User: A lysine sits in a loop just ahead of a helix, at a site rich in positive charge on heat shock protein Hsp15 from Maricaulaceae. How does a 77-residue minibinder meet it and its neighbours?

Target sequence: MSEPAEAQRIDLWLWHARFYKTRSLATAIVAKGRIRVTSNGLTRRISKPATLVRAGDTLTLLRNGSIVCLTILALAERRGTATQAQALYQLPDEAQPDASPAQGSRSDDRVSTR

Starting binder: SNMSLDEVVDRILKRMPEKYSGIVFDAMVEGAEETGDDEKDYRRHFEAALEKIKDPDARREFKAIFDSIEEEAAAAQ

Here is the predicted structure of the unmutated complex.
């Protein structure tokens, strides 16, 4: 079996996922102890920028003064476009709330309206 | 002259006195959100961050360090 599951430094992942504009900011946020990682249901605050993360891990961090919890979906080997970055994680409540199915998921607005 | 934003940020964070490090870091993160994605325009990002720092001593130190970094870059050309 391939060993091990893919893993990536958390500071590099944060930069690839475009949470911080530069690698140095991503490295510094981790070093300042402002990130929590949840793996296998266990949450811990980390301070080593080289801490490895994997798909399935959950991160808790500050963004625009708000606490954001996200799940890592994938790792990337480079910092790509904004669209590629968004594919690397999932925010449980980031998308507009699905207040009701009647509001339409991604559909609506334009296409189906008639 | 060809420094990237990342290199400038790295040097600032390494030189900033510890007591101002948190304030300056927050300012750089917030300032970067208000400027575009042009990573080569580090001066614009620096100016945005400077505007976020209220503590006059932290502002002075941040500016002194940035000016020093720019002088080093100019001398290395």
């Amino acid at each position: 079996m391939s060993e091990p599951a893919e893993a990536q430094r958390i500071d590099l992942w944060l930069w690839h996922a475009r949470f911080y504009k530069t690698r140095s900011l991503a490295t510094a946020i981790v070093a300042k102890g402002r990130i929590r990682v949840t793996s296998n249901g266990l949450t811990r605050r980390i301070s080593k920028p080289a801490t490895l993360v994997r798909a399935g891990d959950t991160l808790t961090l500050l963004r625009n003064g708000s606490i954001v919890c996200l799940t890592i979906l994938a790792l990337a080997e480079r910092r790509g476009t904004a669209t590629q970055a968004q594919a690397l994680y999932q925010l449980p409540d980031e998308a507009q709330p699905d207040a009701s199915p009647a509001q339409g998921s991604r559909s609506d607005d334009r296409v189906s309206t008639r | 002259s060809n420094m990237s934003l990342d290199e400038v940020v790295d040097r600032i964070l390494k030189r900033m006195p510890e007591k101002y490090s948190g304030i300056v870091f927050d300012a750089m993160v917030e300032g970067a959100e208000e400027t575009g994605d042009d990573e080569k325009d580090y001066r614009r990002h620096f100016e945005a961050a400077l505007e976020k720092i209220k503590d006059p001593d932290a502002r002075r130190e941040f500016k002194a360090i940035f000016d020093s970094i720019e002088e080093e870059a100019a001398a290395a050309q």

Expert: Every structure and outcome here is a prediction, with no binding measurements behind it. That lysine is target K21, and it meets the loop after the binder's second helix. The binder's first helix lies against target residues K21 to L25, while its second covers target L25, A28 and I29 and reaches K32 and R34. Each trial is compared with the parent sequence, meaning the best design so far.

User: What does A32F do in the binder's loop?

Expert: Predicted binding is stronger, and A32F joins the parent sequence. Alanine rests against target K21 and hydrogen bonds to it through the backbone. Phenylalanine keeps both contacts and also reaches target L25, probably burying more nonpolar surface.

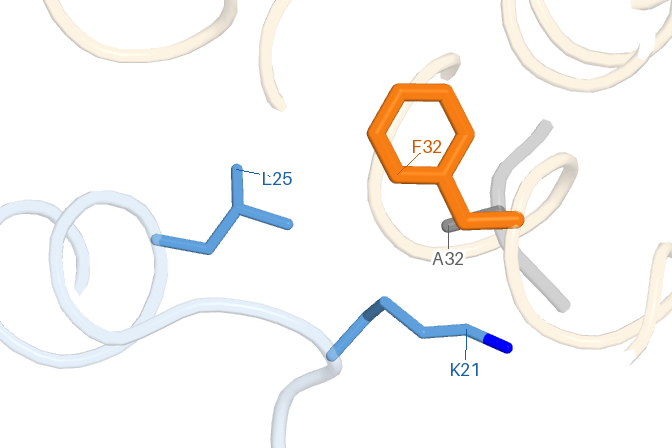
A32F beside target K21 and L25, with the old side chain gray, the new one orange and target residues blue. The close-ups each come from a single predicted structure, whose polar contacts are dashed; only those that persist from model to model count as bonds in the text.

User: And L5T, in the first helix?

Expert: It ranks lower. Leucine lies against target K21 and T22, whereas threonine meets only T22. It seems too short to cover the hydrocarbon stem of the lysine.

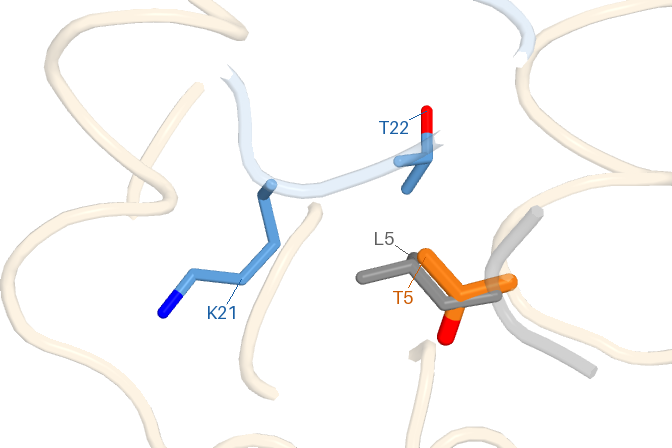
L5T with target K21 and T22.

User: What about L5Q?

Expert: This replacement is expected to hurt. Glutamine also keeps target T22 and loses K21. It is longer than threonine but polar, which suggests that length alone cannot stand in for leucine.

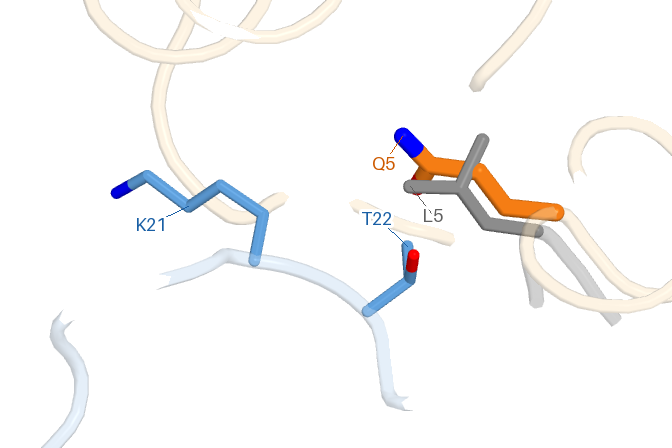
L5Q beside target K21 and T22.

User: How does D10A fare, further along that helix?

Expert: It is predicted to be tolerated, with no clear change, so the parent sequence keeps aspartate. Either side chain only grazes target S24, and the carboxylate appears to contribute little.

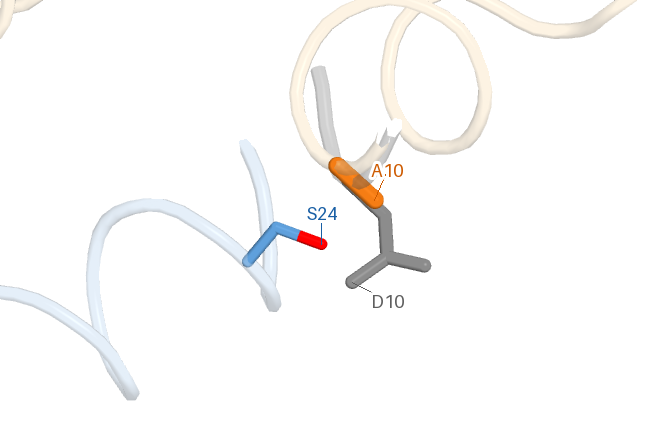
D10A near target S24.

User: What happens with H45E, in the third helix?

Expert: The design is more likely to bind, by the model, and H45E is carried forward. Histidine hardly reaches target K21 in the parent sequence, while glutamate forms a salt bridge with it. Binder D37 gives up its own bridge to K21 but keeps one to target R18. Giving each positive group its own acidic partner may be the advantage.

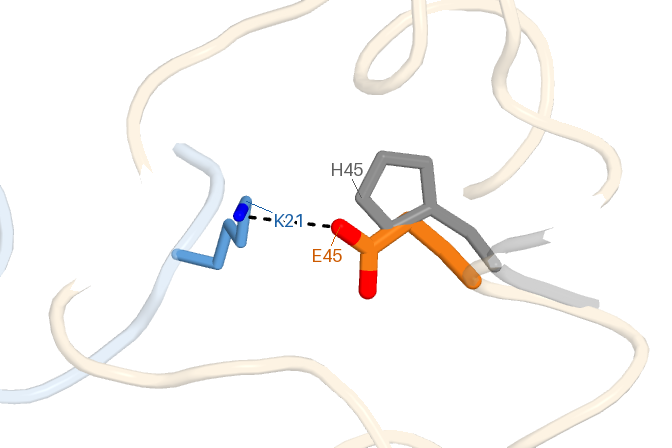
H45E with target K21.

User: What does V9I do in the first helix?

Expert: Predicted binding is much weaker. Valine nestles against target S24 and L25, but with isoleucine the binder cannot be placed reliably. One extra carbon may crowd a tight spot, though there are no trustworthy new contacts to confirm this.

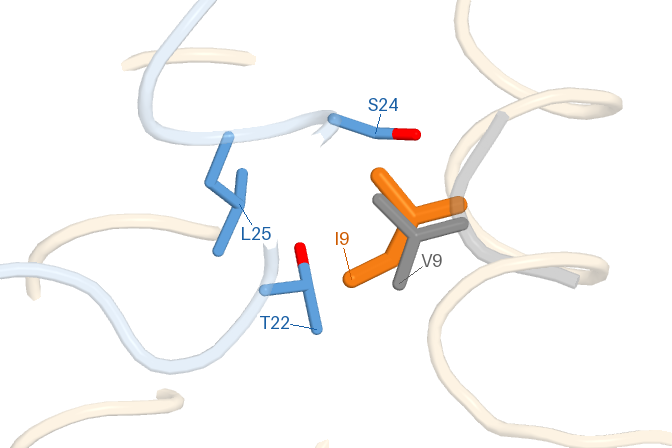
V9I with target T22, S24 and L25.

User: How about L5K?

Expert: It is predicted to be very damaging. Lysine retains target T22 but loses leucine's contact with K21, and the backbone hydrogen bond from binder G36 to K21 goes too. Repulsion between the two lysines could explain why this costs more than the neutral replacements.

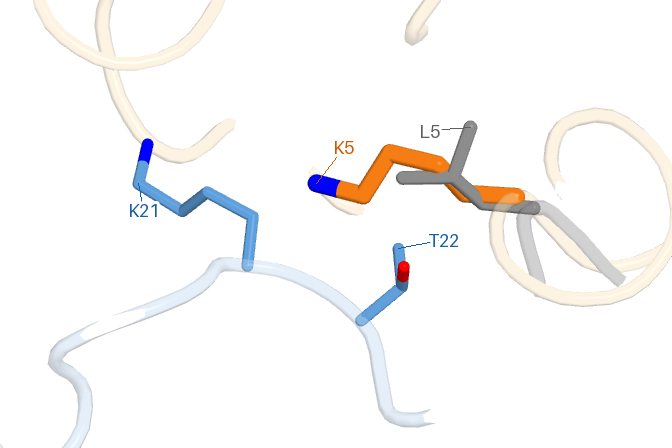
L5K beside target K21 and T22.

User: And V9Y?

Expert: This trial ranks far lower. Valine's fit against target S24 and L25 gives way to an uncertain arrangement of the two proteins. A tyrosine ring is plausibly too large for the space.

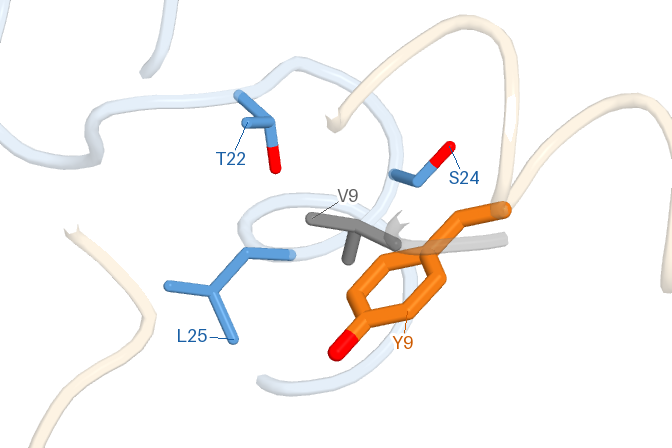
V9Y near target T22, S24 and L25.

User: What of V9L?

Expert: By the model, it is far less likely to bind. Again, no dependable complex emerges to compare with valine's contacts at target S24 and L25. Leucine is nonpolar like valine, so the likeliest common problem with these replacements is their greater size.

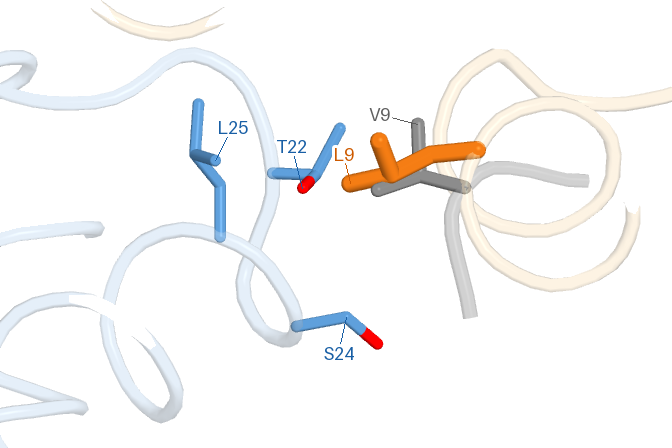
V9L beside target T22, S24 and L25.

User: How does E34Y do in the binder's loop?

Expert: It is expected to hurt badly. Glutamate only skims target R18 and R63, and tyrosine only skims R18 and K21. Such faint contacts do not explain so large a drop.

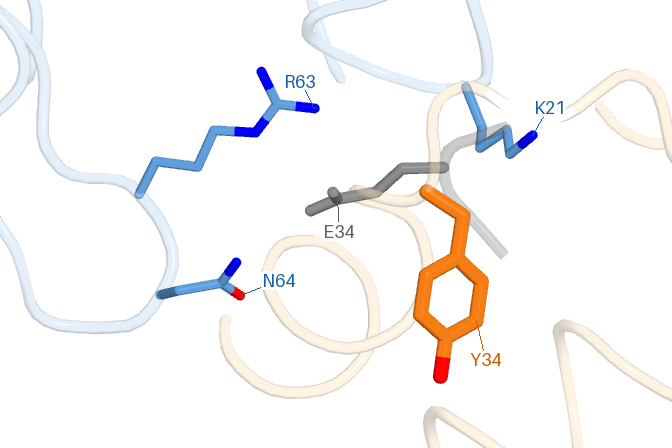
E34Y with target K21, R63 and N64.

User: What is the outcome for D10H?

Expert: Predicted binding is weaker. Histidine brushes target S24 just as aspartate does, so the contacts offer no cause. Since alanine is tolerated here, loss of charge alone is an unlikely reason.

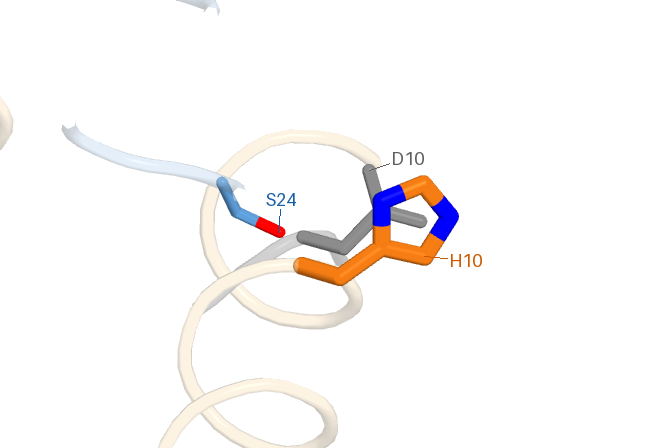
D10H near target S24.

User: And D37L, in the loop?

Expert: It ranks lower. Aspartate's salt bridge with target R18 disappears, leucine finds no lasting partner, and binder G36 loses its backbone hydrogen bond to target K21. The aspartate may both pair with the arginine and hold the loop in position.

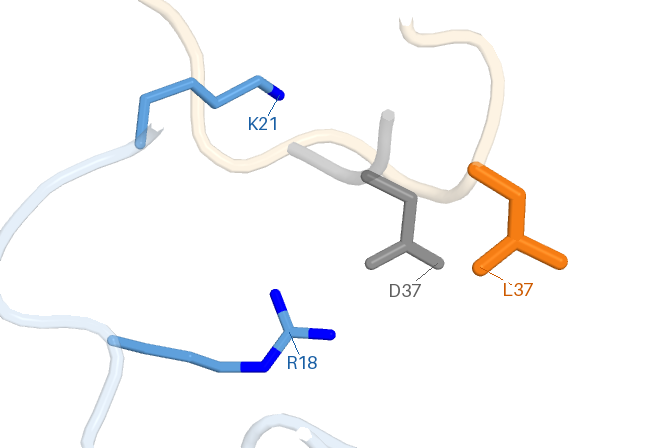
D37L with target R18 and K21.

User: What does E34Q change?

Expert: Predicted binding is about the same, and the parent sequence keeps glutamate. Its marginal contacts with target R18 and R63 vanish, and glutamine makes no consistent ones. The charge looks dispensable, so the tyrosine result probably reflects something about tyrosine itself.

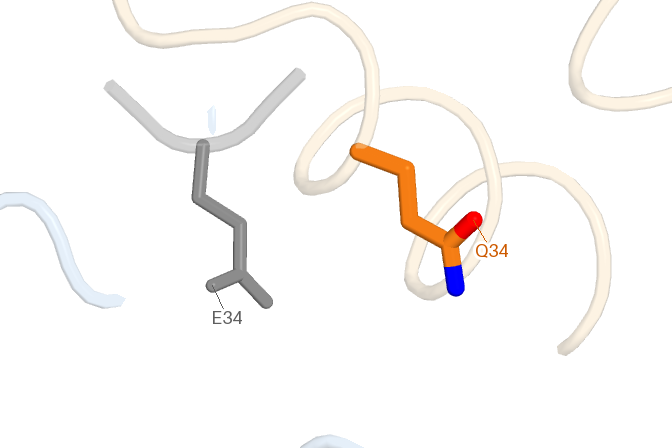
E34Q, with the old binder laid onto the new pose and no target residue near enough to draw.

User: How does L5F compare?

Expert: This replacement is predicted to be damaging. Phenylalanine touches both target K21 and T22, as leucine does, but binder V9 loses contact with target S24. The ring may nudge the first helix out of place, so reaching K21 is apparently not enough.

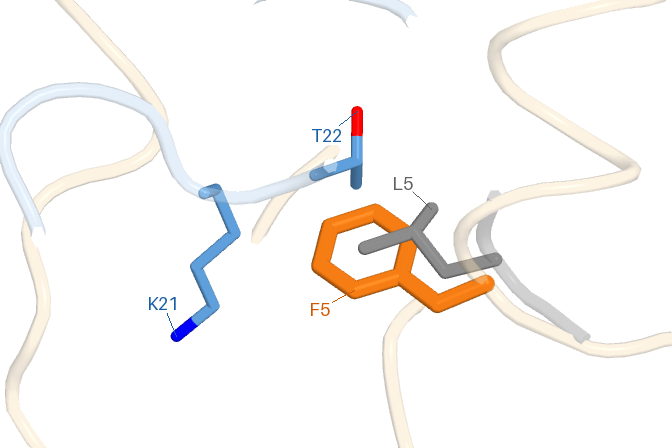
L5F beside target K21 and T22.

User: What about D6L, next door?

Expert: It ranks much lower. Aspartate sits against target T22 and hydrogen bonds to the backbone of R23 and S24, as well as to the S24 side chain. Leucine's side chain cannot make such bonds, which probably explains why the variant has no reliable placement on the target.

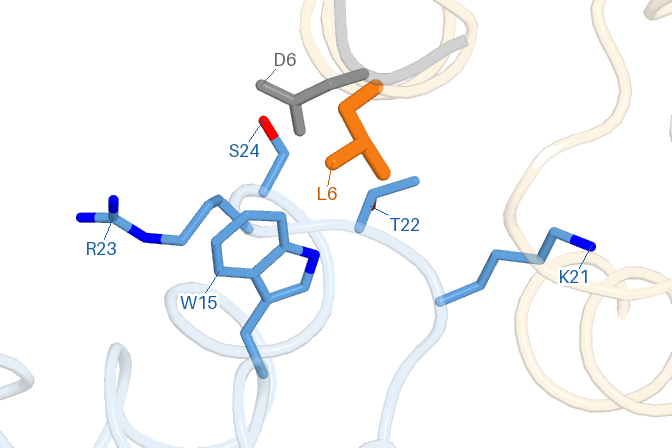
D6L laid onto the earlier design's pose, with target W15, K21, T22, R23 and S24.

User: How does L5T fare now that the parent sequence includes H45E?

Expert: It is again expected to hurt. Leucine's contacts with target K21 and T22 shrink to a glancing touch on T22, and binder L13 comes away from target S24. The bridge from binder E45 does not appear to make leucine dispensable.

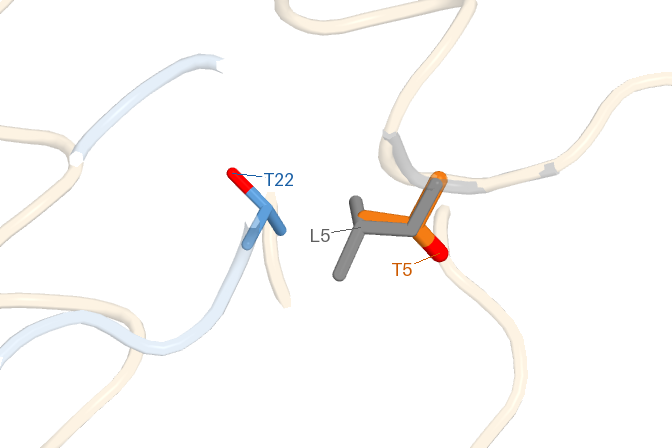
L5T near target T22, with the old binder laid onto the new pose.

User: What does F25L do in the second helix?

Expert: It is predicted to be advantageous, and F25L enters the parent sequence. Leucine keeps phenylalanine's contacts with target L25, A28, I29 and K32, dropping only R34. Elsewhere, binder D6 gains a hydrogen bond to target T22, binder E18 a salt bridge with target K32, and binder V29 a contact with target I29, while binder L13 leaves target S24. The smaller side chain may let the helices settle more favorably.

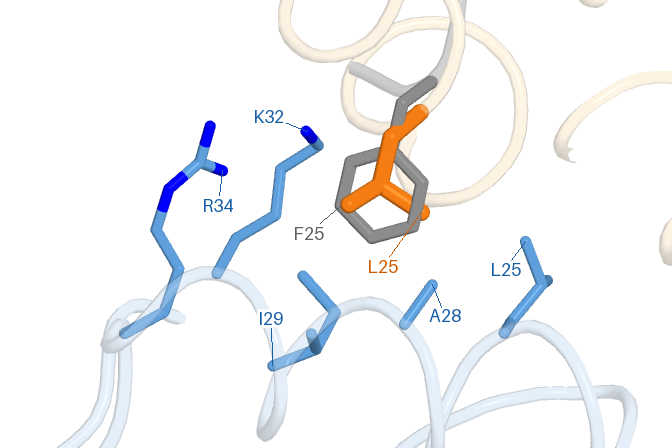
F25L with target L25, A28, I29, K32 and R34.

User: And D6T?

Expert: Predicted binding is far weaker. Threonine still touches target T22 and hydrogen bonds to S24, but lacks aspartate's hydrogen bonds to T22 and the R23 backbone. The bridge from binder E18 to target K32 also goes. Backbone NH groups are exposed at the start of a helix, and a carboxylate probably caps this one better than a single hydroxyl can.

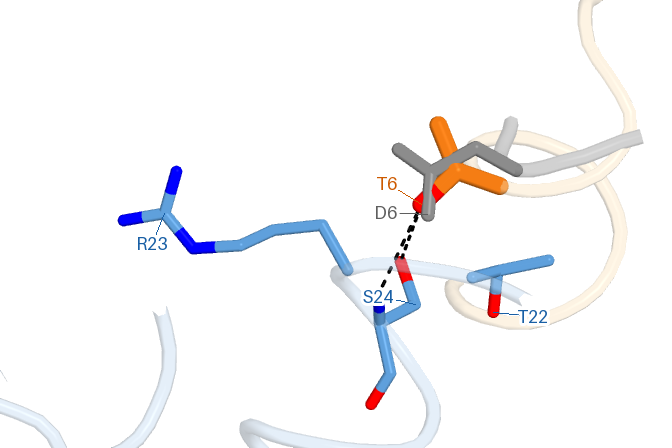
D6T beside target T22, R23 and S24.

User: How about D6S?

Expert: It ranks lower than the parent sequence. Serine keeps and loses the same contacts as threonine, and the binder E18 bridge is lost again. Here, though, binder E34 gains salt bridges with target R18 and R79, which may explain the smaller penalty.

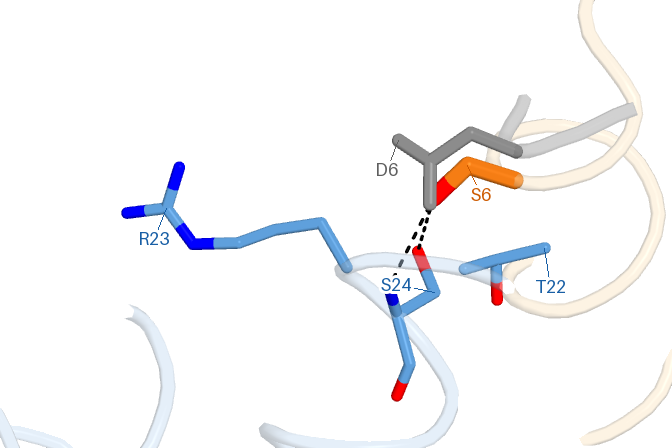
D6S with target T22, R23 and S24.

User: Which design comes out best overall?

Expert: A32F+H45E+F25L, which ranks far higher than the start and has a confidently predicted interface.

Its sequence: SNMSLDEVVDRILKRMPEKYSGIVLDAMVEGFEETGDDEKDYRREFEAALEKIKDPDARREFKAIFDSIEEEAAAAQ

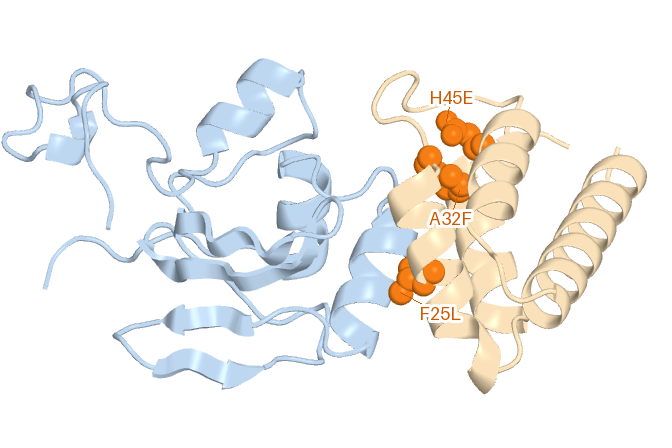
The whole final complex, with the target pale blue, the binder pale orange and side chains that differ from the start as orange spheres.

User: So what does this target want from a binder?

Expert: The predictions favor closely sized nonpolar side chains bordered by well-placed acids. On the binder's first helix, that means aspartate at 6 to cap the target helix at R23 and S24, valine at 9 against target S24 and L25, and leucine at 5 against target K21 and T22. On the second helix, leucine is preferred to phenylalanine at 25, where it covers target L25 and I29 together with binder V29. In the loop, phenylalanine at 32 spans target K21 and L25.

Around these, the predictions favor glutamate at binder position 45 for target K21 and aspartate at 37 for target R18. Binder E18 and D26 pair with target K32 and R34 respectively, though no trial tests them directly. The acids at binder positions 10 and 34 seem optional, accepting alanine and glutamine respectively.

The predictions argue against enlarging binder V9, exchanging D6 for leucine or a small hydroxyl side chain, and putting a polar, aromatic or especially a positive residue at 5. They also disfavor histidine at 10, tyrosine at 34 and leucine at 37.